# Reading a minibinder interface on a bacterial antibiotic biosynthesis monooxygenase

Target sequence: MIIHQREVAYSEDYEKFFQALVKAKSHLEKKFPEVSVELMYNLAGQRGWATIQTRYRSLADYERIDGEMDKDEEYVALLRSVIGDTGQLPTDQFFRVIETA

Starting binder sequence: GPPTALERIIDGDPELREAYEKSGSMSFMASAAFAEKANLAQLRELAARLEEVDRLLSAMVAEGGPDGPRLARKRSLGRRFKANVERVIREDAS

Computed backbone of the complex, before any changes:
């Protein structure tokens, strides 16, 4: 199990930003039902940032699906619409899930 | 007015211009959008972030999965973007 975590800044006019993220989540999960997306924003701590966690069964699935979504015009358009001029770069991290009993 | 940092980064580099115009990569789209209005301090921040992305892509390429060649091409594009960012930094720092 691999988790890709991305953090993206949003502006005070955030309704369109979150609407686009919800649509992007729905599009990805519909195309690849084995993938799940969690969308979050800080209750406390670093406000003005959204966290996007996407769970993949394996790194190989991430690589394949990332390549396919790079070519998906509807998905790419949704991502372009959330890239705003906030003056802050998004971050990316990849986690292997530790399986516990 | 004067060209933006992004215009200077892609100037004379048709492969980067094509990637900017056609890329589905959110990492590249975000880097390009950031560079559009970047000052010198922000360009240095961008260069540091591109180096971190390079380390991430390198680790994935080293795993040798079936999509390794696509990831290596993505890494090569990112390295070229970073090199051009560094060029613009040098131009502004002189």
């Amino acid at each position: 199990m691999i988790i890709h975590q991305r953090e993206v800044a949003y502006s005070e006019d955030y309704e369109k930003f979150f609407q686009a993220l919800v649509k992007a989540k729905s599009h990805l999960e519909k195309k690849f039902p084995e993938v799940s997306v969690e969308l979050m924003y800080n209750l406390a701590g670093q406000r003005g940032w959204a966290t996007i966690q996407t769970r993949y069964r394996s790194l190989a699935d991430y690589e394949r699906i990332d390549g396919e979504m790079d070519k998906d015009e509807e998905y790419v358009a949704l991502l372009r619409s959330v890239i705003g001029d906030t003056g802050q770069l998004p971050t990316d991290q990849f986690f292997r899930v530790i399986e516990t009993a | 007015g004067p060209p933006t940092a992004l215009e200077r980064i892609i100037d004379g580099d048709p492969e980067l211009r094509e990637a900017y115009e056609k890329s589905g990569s959110m990492s590249f789209m975000a880097s390009a959008a950031f560079a559009e209005k970047a000052n010198l301090a922000q360009l240095r921040e961008l260069a540091a972030r591109l180096e971190e992305v390079d380390r991430l892509l390198s680790a994935m390429v080293a795993e040798g999965g079936p999509d390794g060649p696509r990831l290596a091409r993505k890494r090569s594009l990112g390295r070229r973007f970073k090199a051009n960012v560094e060029r613009v930094i040098r131009e502004d720092a002189s």

The target is a bacterial antibiotic biosynthesis monooxygenase, and the binder is a helical miniprotein of 94 residues. All the structures and binding effects described here come from computation, not from measurement.

One side of the site is a target helix bearing Leu59, Tyr62 and the acidic Glu63, Asp66 and Asp70, which faces binder helix 5 and the end of helix 4. Binder helix 3 lies against target Leu79, Arg80 and the loop from Ile83 to Pro90. Helix 4 also meets that loop and continues along the target strand carrying Phe94 and Arg96.

Each trial makes one or two replacements in the current lead, the best design so far, and is judged against it. Residues belong to the binder unless they are identified as the target's.

## Around the target's acidic helix and loop

Trial 1 makes the replacement L71Y in helix 5, where Leu71 rests against target Glu63. Built from the starting design, this variant is predicted to be the weaker binder. It cannot be placed reliably on the target, so there are no new contacts to explain the loss.

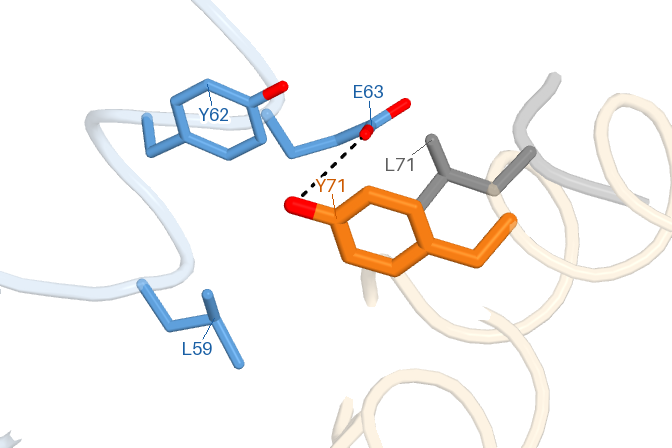
The L71Y replacement, with the old side chain in gray, the new one in orange, and target Leu59, Tyr62 and Glu63 in blue. Only one of the repeated predictions is pictured each time, with dashes for its possible hydrogen bonds; the text counts only contacts that most of the models share.

Trial 2 makes S25P in the loop before helix 3, where Ser25 only grazes target Asp70. In this binder, the replacement reduces predicted binding. The modelled complex is too uncertain to interpret, although proline restricts the backbone and lacks an amide hydrogen, either of which could disturb a loop.

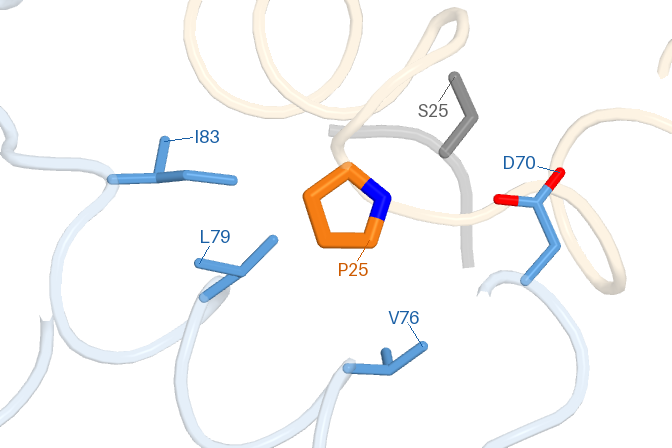
S25P with target Asp70, Val76, Leu79 and Ile83.

Trial 3 makes F34W in helix 3, where Phe34 lies across target Gly87, Gln88 and Leu89. With tryptophan in place, the binder is expected to hold the target more loosely. No dependable arrangement of the two chains emerges, so a poor fit of the larger ring is only a guess. The starting design remains the current lead.

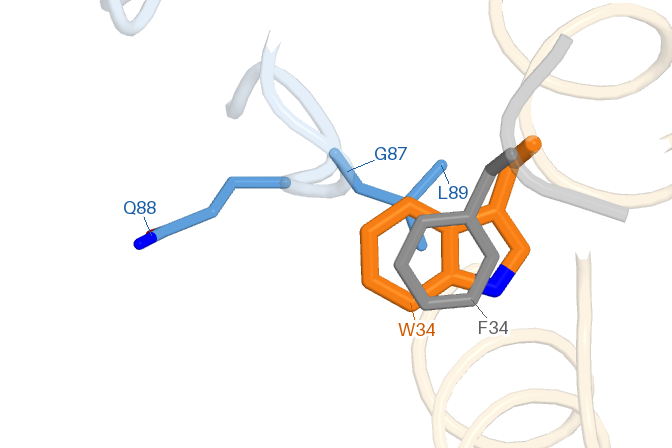
F34W beside target Gly87, Gln88 and Leu89.

Trial 4 combines A30L and R70H. Ala30, in helix 3, touches target Pro90. Arg70, in helix 5, forms salt bridges with target Asp66 and Asp70, lies against target Gly67 and hydrogen-bonds to the backbone of target Glu63. The variant is predicted to be by far the stronger binder, and it becomes the current lead.

Leu30 reaches target Val8 and Ile83 as well as Pro90, plausibly filling a hydrophobic space that alanine leaves open. His70 gives up the salt bridges but fits along the same stretch of helix, hydrogen-bonding to target Asp66, to the backbone of target Gly67 and, through its own backbone, to target Glu63. Elsewhere, Met26 reaches target Ile52, and the backbones of Tyr20 and Ser25 gain hydrogen bonds to target Arg80 and Asp70, respectively. Because the replacements arrive together, neither can take the credit alone.

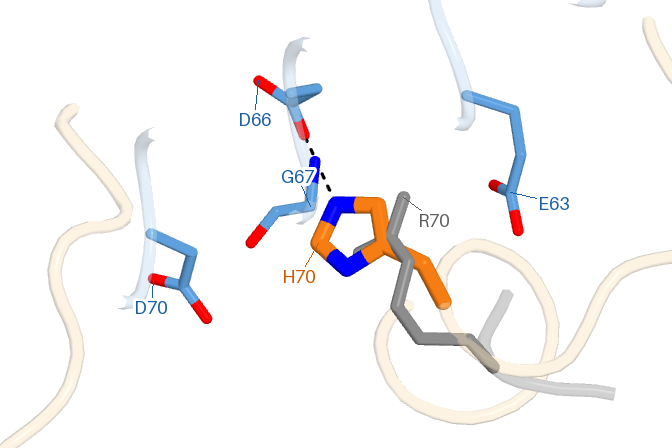
R70H with target Glu63, Asp66, Gly67 and Asp70.

## The loop before helix 3 and the face of helix 4

Trial 5 makes S23R. In the current lead, Ser23 sits in a loop and hydrogen-bonds to target Asp70, while its backbone bonds to target Arg80. The replacement sharply reduces computed binding. Arg23 merely brushes target Asp70, Val76 and Arg80, and the backbone hydrogen bonds from positions 20, 23 and 25 disappear. A long, positive side chain near target Arg80 may push this whole segment out of position.

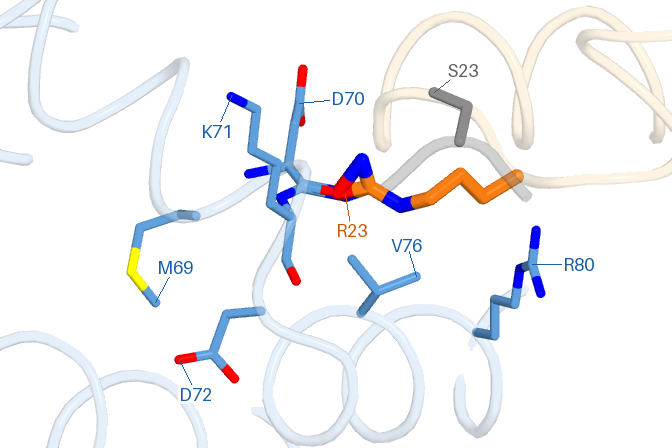
S23R with nearby target residues, including Asp70, Val76 and Arg80.

Trial 6 makes R49Y in helix 4, where Arg49 leans on target Leu89 and hydrogen-bonds to the backbone of target Pro90. With tyrosine there, the design is predicted to bind about as before, and the current lead stays. Tyr49 loses the hydrogen bond but touches both target residues, so the ring's contact may make up for what is lost, or the bond may matter little.

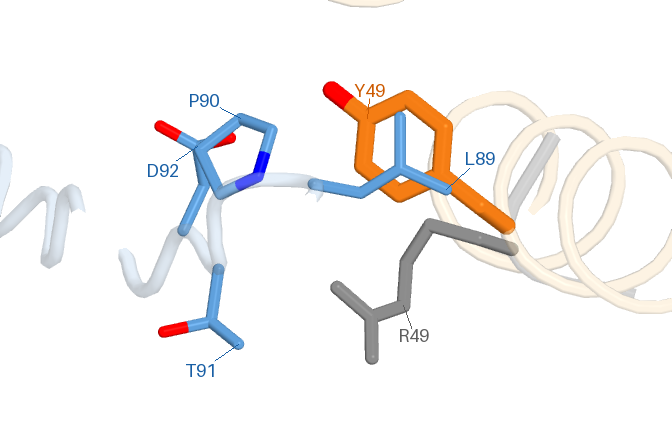
R49Y with target Leu89, Pro90, Thr91 and Asp92.

Trial 7 makes L56K farther along helix 4, where Leu56 sits against target Asp92 and Phe94. This variant is modelled as much the weaker binder. Lys56 has only a glancing contact with target Gln93, and contacts as distant as that of Ala33 with target Gly84 are lost. Lysine forms no salt bridge with target Asp92, which suggests that this spot needs nonpolar packing despite the nearby acid.

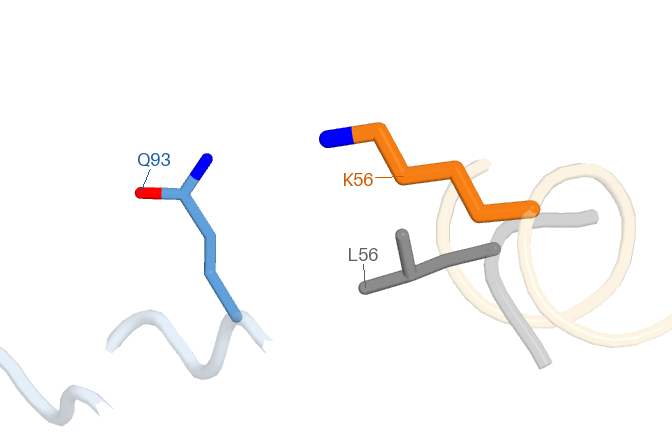
L56K near target Gln93, with the old binder laid onto the new pose.

Trial 8 makes S23H, again replacing the serine that bonds to target Asp70 and Arg80. In this binder, the replacement leaves predicted binding essentially unaltered and is not carried forward. His23 keeps the backbone hydrogen bond to target Arg80, although positions 23 and 25 both lose their bonds to target Asp70. Comparison with S23R suggests that the backbone's hold on target Arg80 is the more important link.

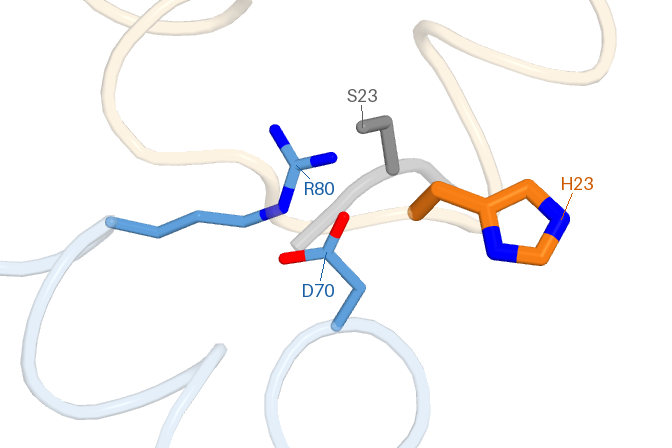
S23H with target Asp70 and Arg80.

## Side chains along helices 3, 4 and 5

Trial 9 combines M29V and L71E. Met29, in helix 3, spans target Leu79, Arg80 and Ile83, while Leu71 touches target Glu63 and bonds to it through the backbone. With both replacements, the design is expected to bind far more loosely. Val29 no longer reaches target Leu79, and Glu71 keeps the old contacts but brings a negative charge close to target Glu63. Lost packing and charge repulsion are both plausible causes, and this trial cannot separate them.

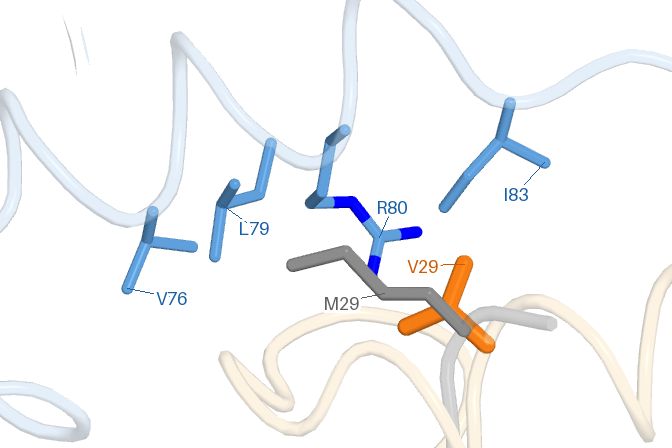
M29V with target Val76, Leu79, Arg80 and Ile83.

Trial 10 makes R49D, reversing the charge of the residue that meets target Leu89 and the backbone of target Pro90. The variant is predicted to be neither stronger nor weaker, so Arg49 stays. Asp49 keeps only the contact with target Leu89. Since tyrosine and aspartate are both tolerated, neither the positive charge nor the hydrogen bond appears essential here.

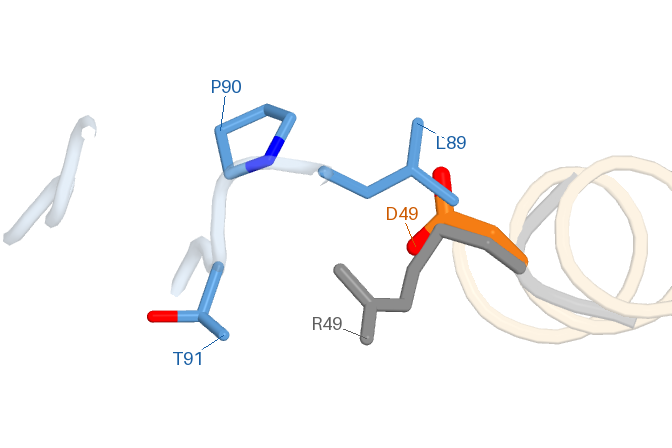
R49D with target Leu89, Pro90 and Thr91.

Trial 11 makes F34W, now in a binder carrying Leu30 and His70, where Phe34 still covers target Gly87, Gln88 and Leu89. Here the replacement greatly reduces modelled binding. Trp34 touches the same residues, but Met26, Ala33 and Glu45 lose their respective contacts with target Ile83, Gly84 and Leu89. The larger ring may wedge its neighbors away from the loop, which would also fit trial 3.

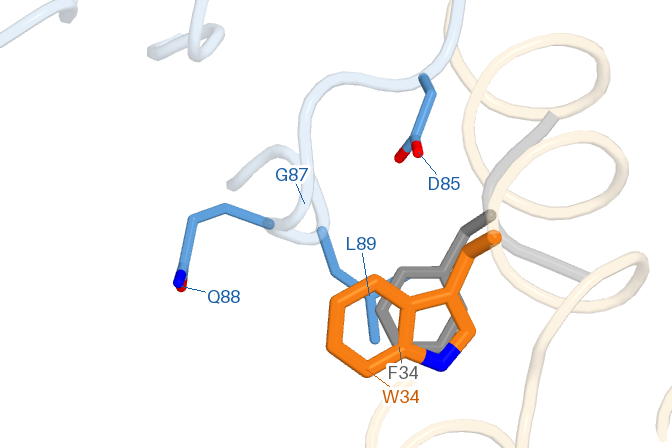
F34W with target Asp85, Gly87, Gln88 and Leu89.

Trial 12 combines K22G and M29I. Lys22, in helix 2, just skims target Asp70 and Arg80, whereas Met29 lies against target Leu79, Arg80 and Ile83. Once both are replaced, the design is predicted to bind more loosely. Gly22 makes no lasting contact, and Ile29, like valine, misses target Leu79. As in trial 9, Met26 and Ala33 lose touch with target Ile83 and Gly84. A side chain branched near the backbone may be a poor substitute for flexible methionine, though glycine could also destabilize helix 2.

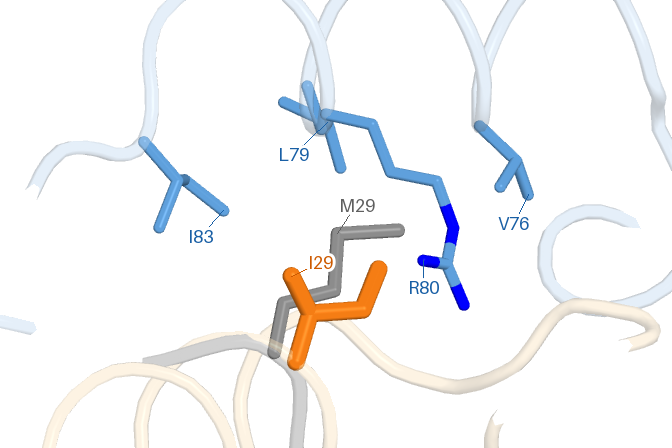
M29I with target Val76, Leu79, Arg80 and Ile83.

Trial 13 makes L56R, replacing the leucine that rests on target Asp92 and Phe94. This variant is computed to be much the weaker binder. Its position on the target is uncertain, so no contacts can be read from it. Taken with L56K, however, it suggests that a long, positive side chain does not suit this strand surface.

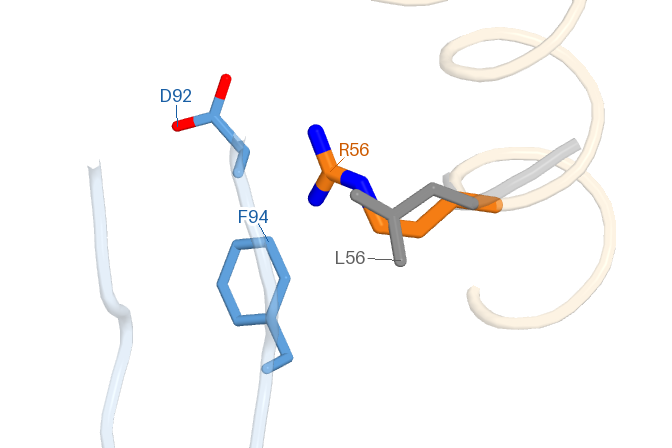
L56R near target Asp92 and Phe94, with the variant laid onto the earlier design's pose.

## The binder's periphery and the face of helix 3

Trial 14 makes G64L toward the end of helix 4, where Gly64 has no consistent contact with the target. In this binder, the replacement boosts predicted binding, and the variant becomes the current lead. Leu64 settles against target Leu59, Ala60 and Glu63, while Pro66 gives up its contacts with the first two. Binder Glu63 now touches target Leu59, and Leu71 reaches target Tyr62. Leucine probably helps by covering nonpolar surface, and it may also steady the helix better than glycine does.

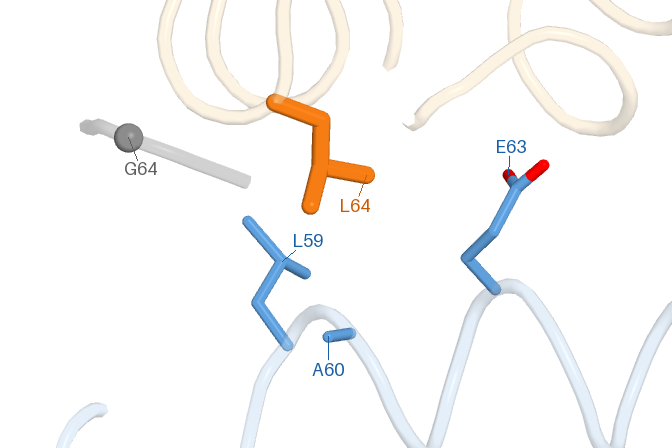
G64L with target Leu59, Ala60 and Glu63, the old binder laid onto the new pose.

Trial 15 makes E7D in helix 1, where Glu7 has no consistent contact with the target. With aspartate there, the design is expected to bind as before, and the replacement is not kept. Asp7 does not engage the target either, and a change that preserves charge away from the interface presumably has little to act on.

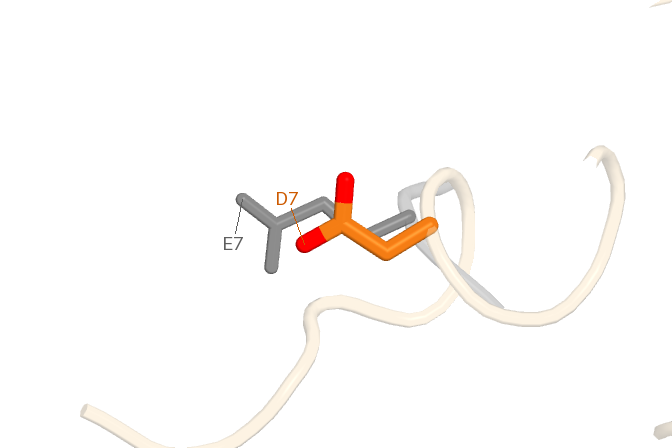
E7D, with no target residue close enough to be drawn.

Trial 16 combines M29E and R49M. In the current lead, Met29 touches target Arg80 and Ile83, and Arg49 meets target Leu89 and the backbone of target Pro90. The variant is predicted to be the weaker binder. Glu29 gains a salt bridge with target Arg80 but loses target Ile83, while Met49 keeps only target Leu89. Ser23 loses its backbone bond to target Arg80, and Met26 parts from target Arg6 and Ile83. The tolerance of position 49 makes Glu29 the likelier cause, although it is not tested alone. A new salt bridge need not repay lost packing.

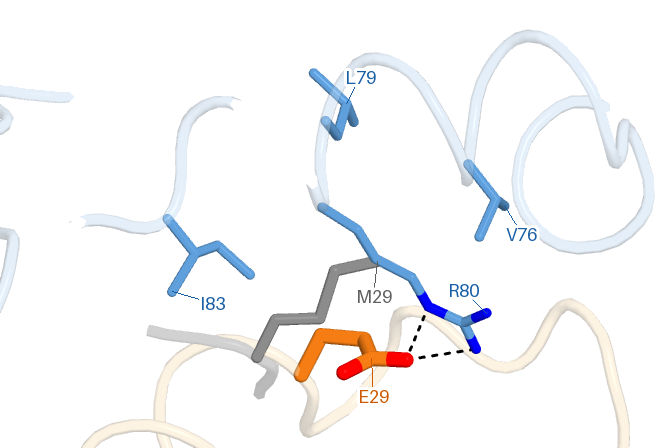
M29E with target Val76, Leu79, Arg80 and Ile83.

Trial 17 combines F34D and L64F. Phe34 covers target Gly87, Gln88 and Leu89, and Leu64 covers target Leu59, Ala60 and Glu63. Together, the replacements greatly reduce computed binding. Phe64 retains leucine's partners, but Asp34 makes no stable contact, and Met26 loses target Arg6, Leu79 and Ile83. Removing the ring from the target loop is the more likely cause, though a contribution from Phe64 cannot be excluded.

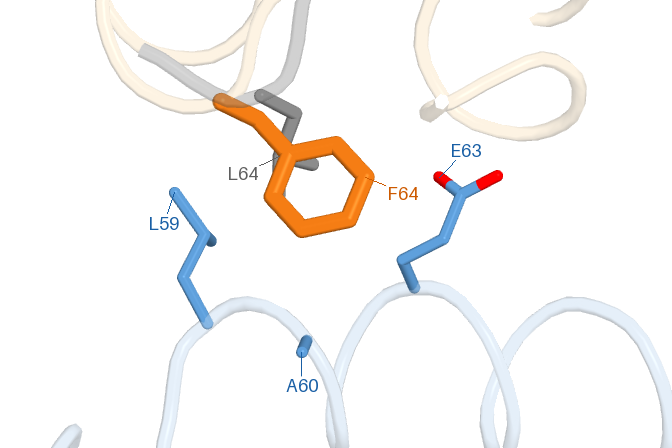
L64F with target Leu59, Ala60 and Glu63.

## The interface as a whole

The best design of the series is the variant from trial 14, which carries A30L, G64L and R70H. It is predicted to bind far better than the starting design, and its interface is modelled with confidence.

Final binder sequence: GPPTALERIIDGDPELREAYEKSGSMSFMLSAAFAEKANLAQLRELAARLEEVDRLLSAMVAELGPDGPHLARKRSLGRRFKANVERVIREDAS

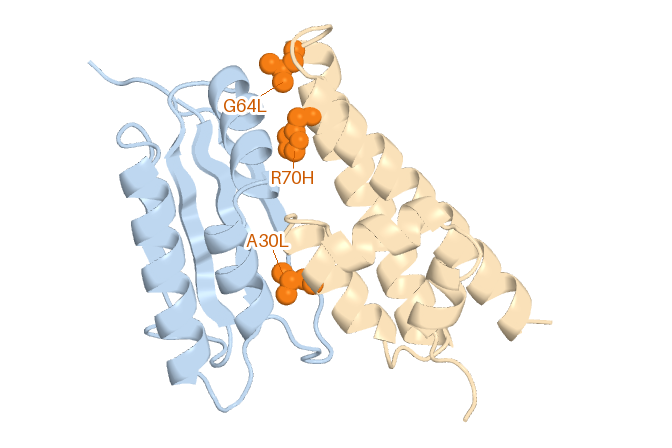
The final complex, with the target in pale blue, the binder in pale orange and the side chains that differ from the start as orange spheres.

The predictions favor a binder that offers this target well-fitted nonpolar side chains. On helix 3, Met26, Met29 and Leu30 gather around target Ile83, and Phe34 covers the target loop from Gly87 to Leu89. On helix 4, Leu56 and Met60 lie along the target strand, and Leu64 extends the interface over target Leu59 and Ala60. Against the target's acidic helix, the favored set is His70 (tested only together with Leu30), Leu71 and Lys74, which pairs with target Asp66. Position 23 accepts serine or histidine, both of which preserve the backbone bond to target Arg80, and position 49 tolerates quite different side chains.

The predictions disfavor lysine or arginine at position 56, arginine at 23, proline at 25, tryptophan at 34 and tyrosine at 71. Less directly, the paired replacements argue against valine, isoleucine or glutamate at 29, aspartate at 34, and a negative charge at 71 beside target Glu63.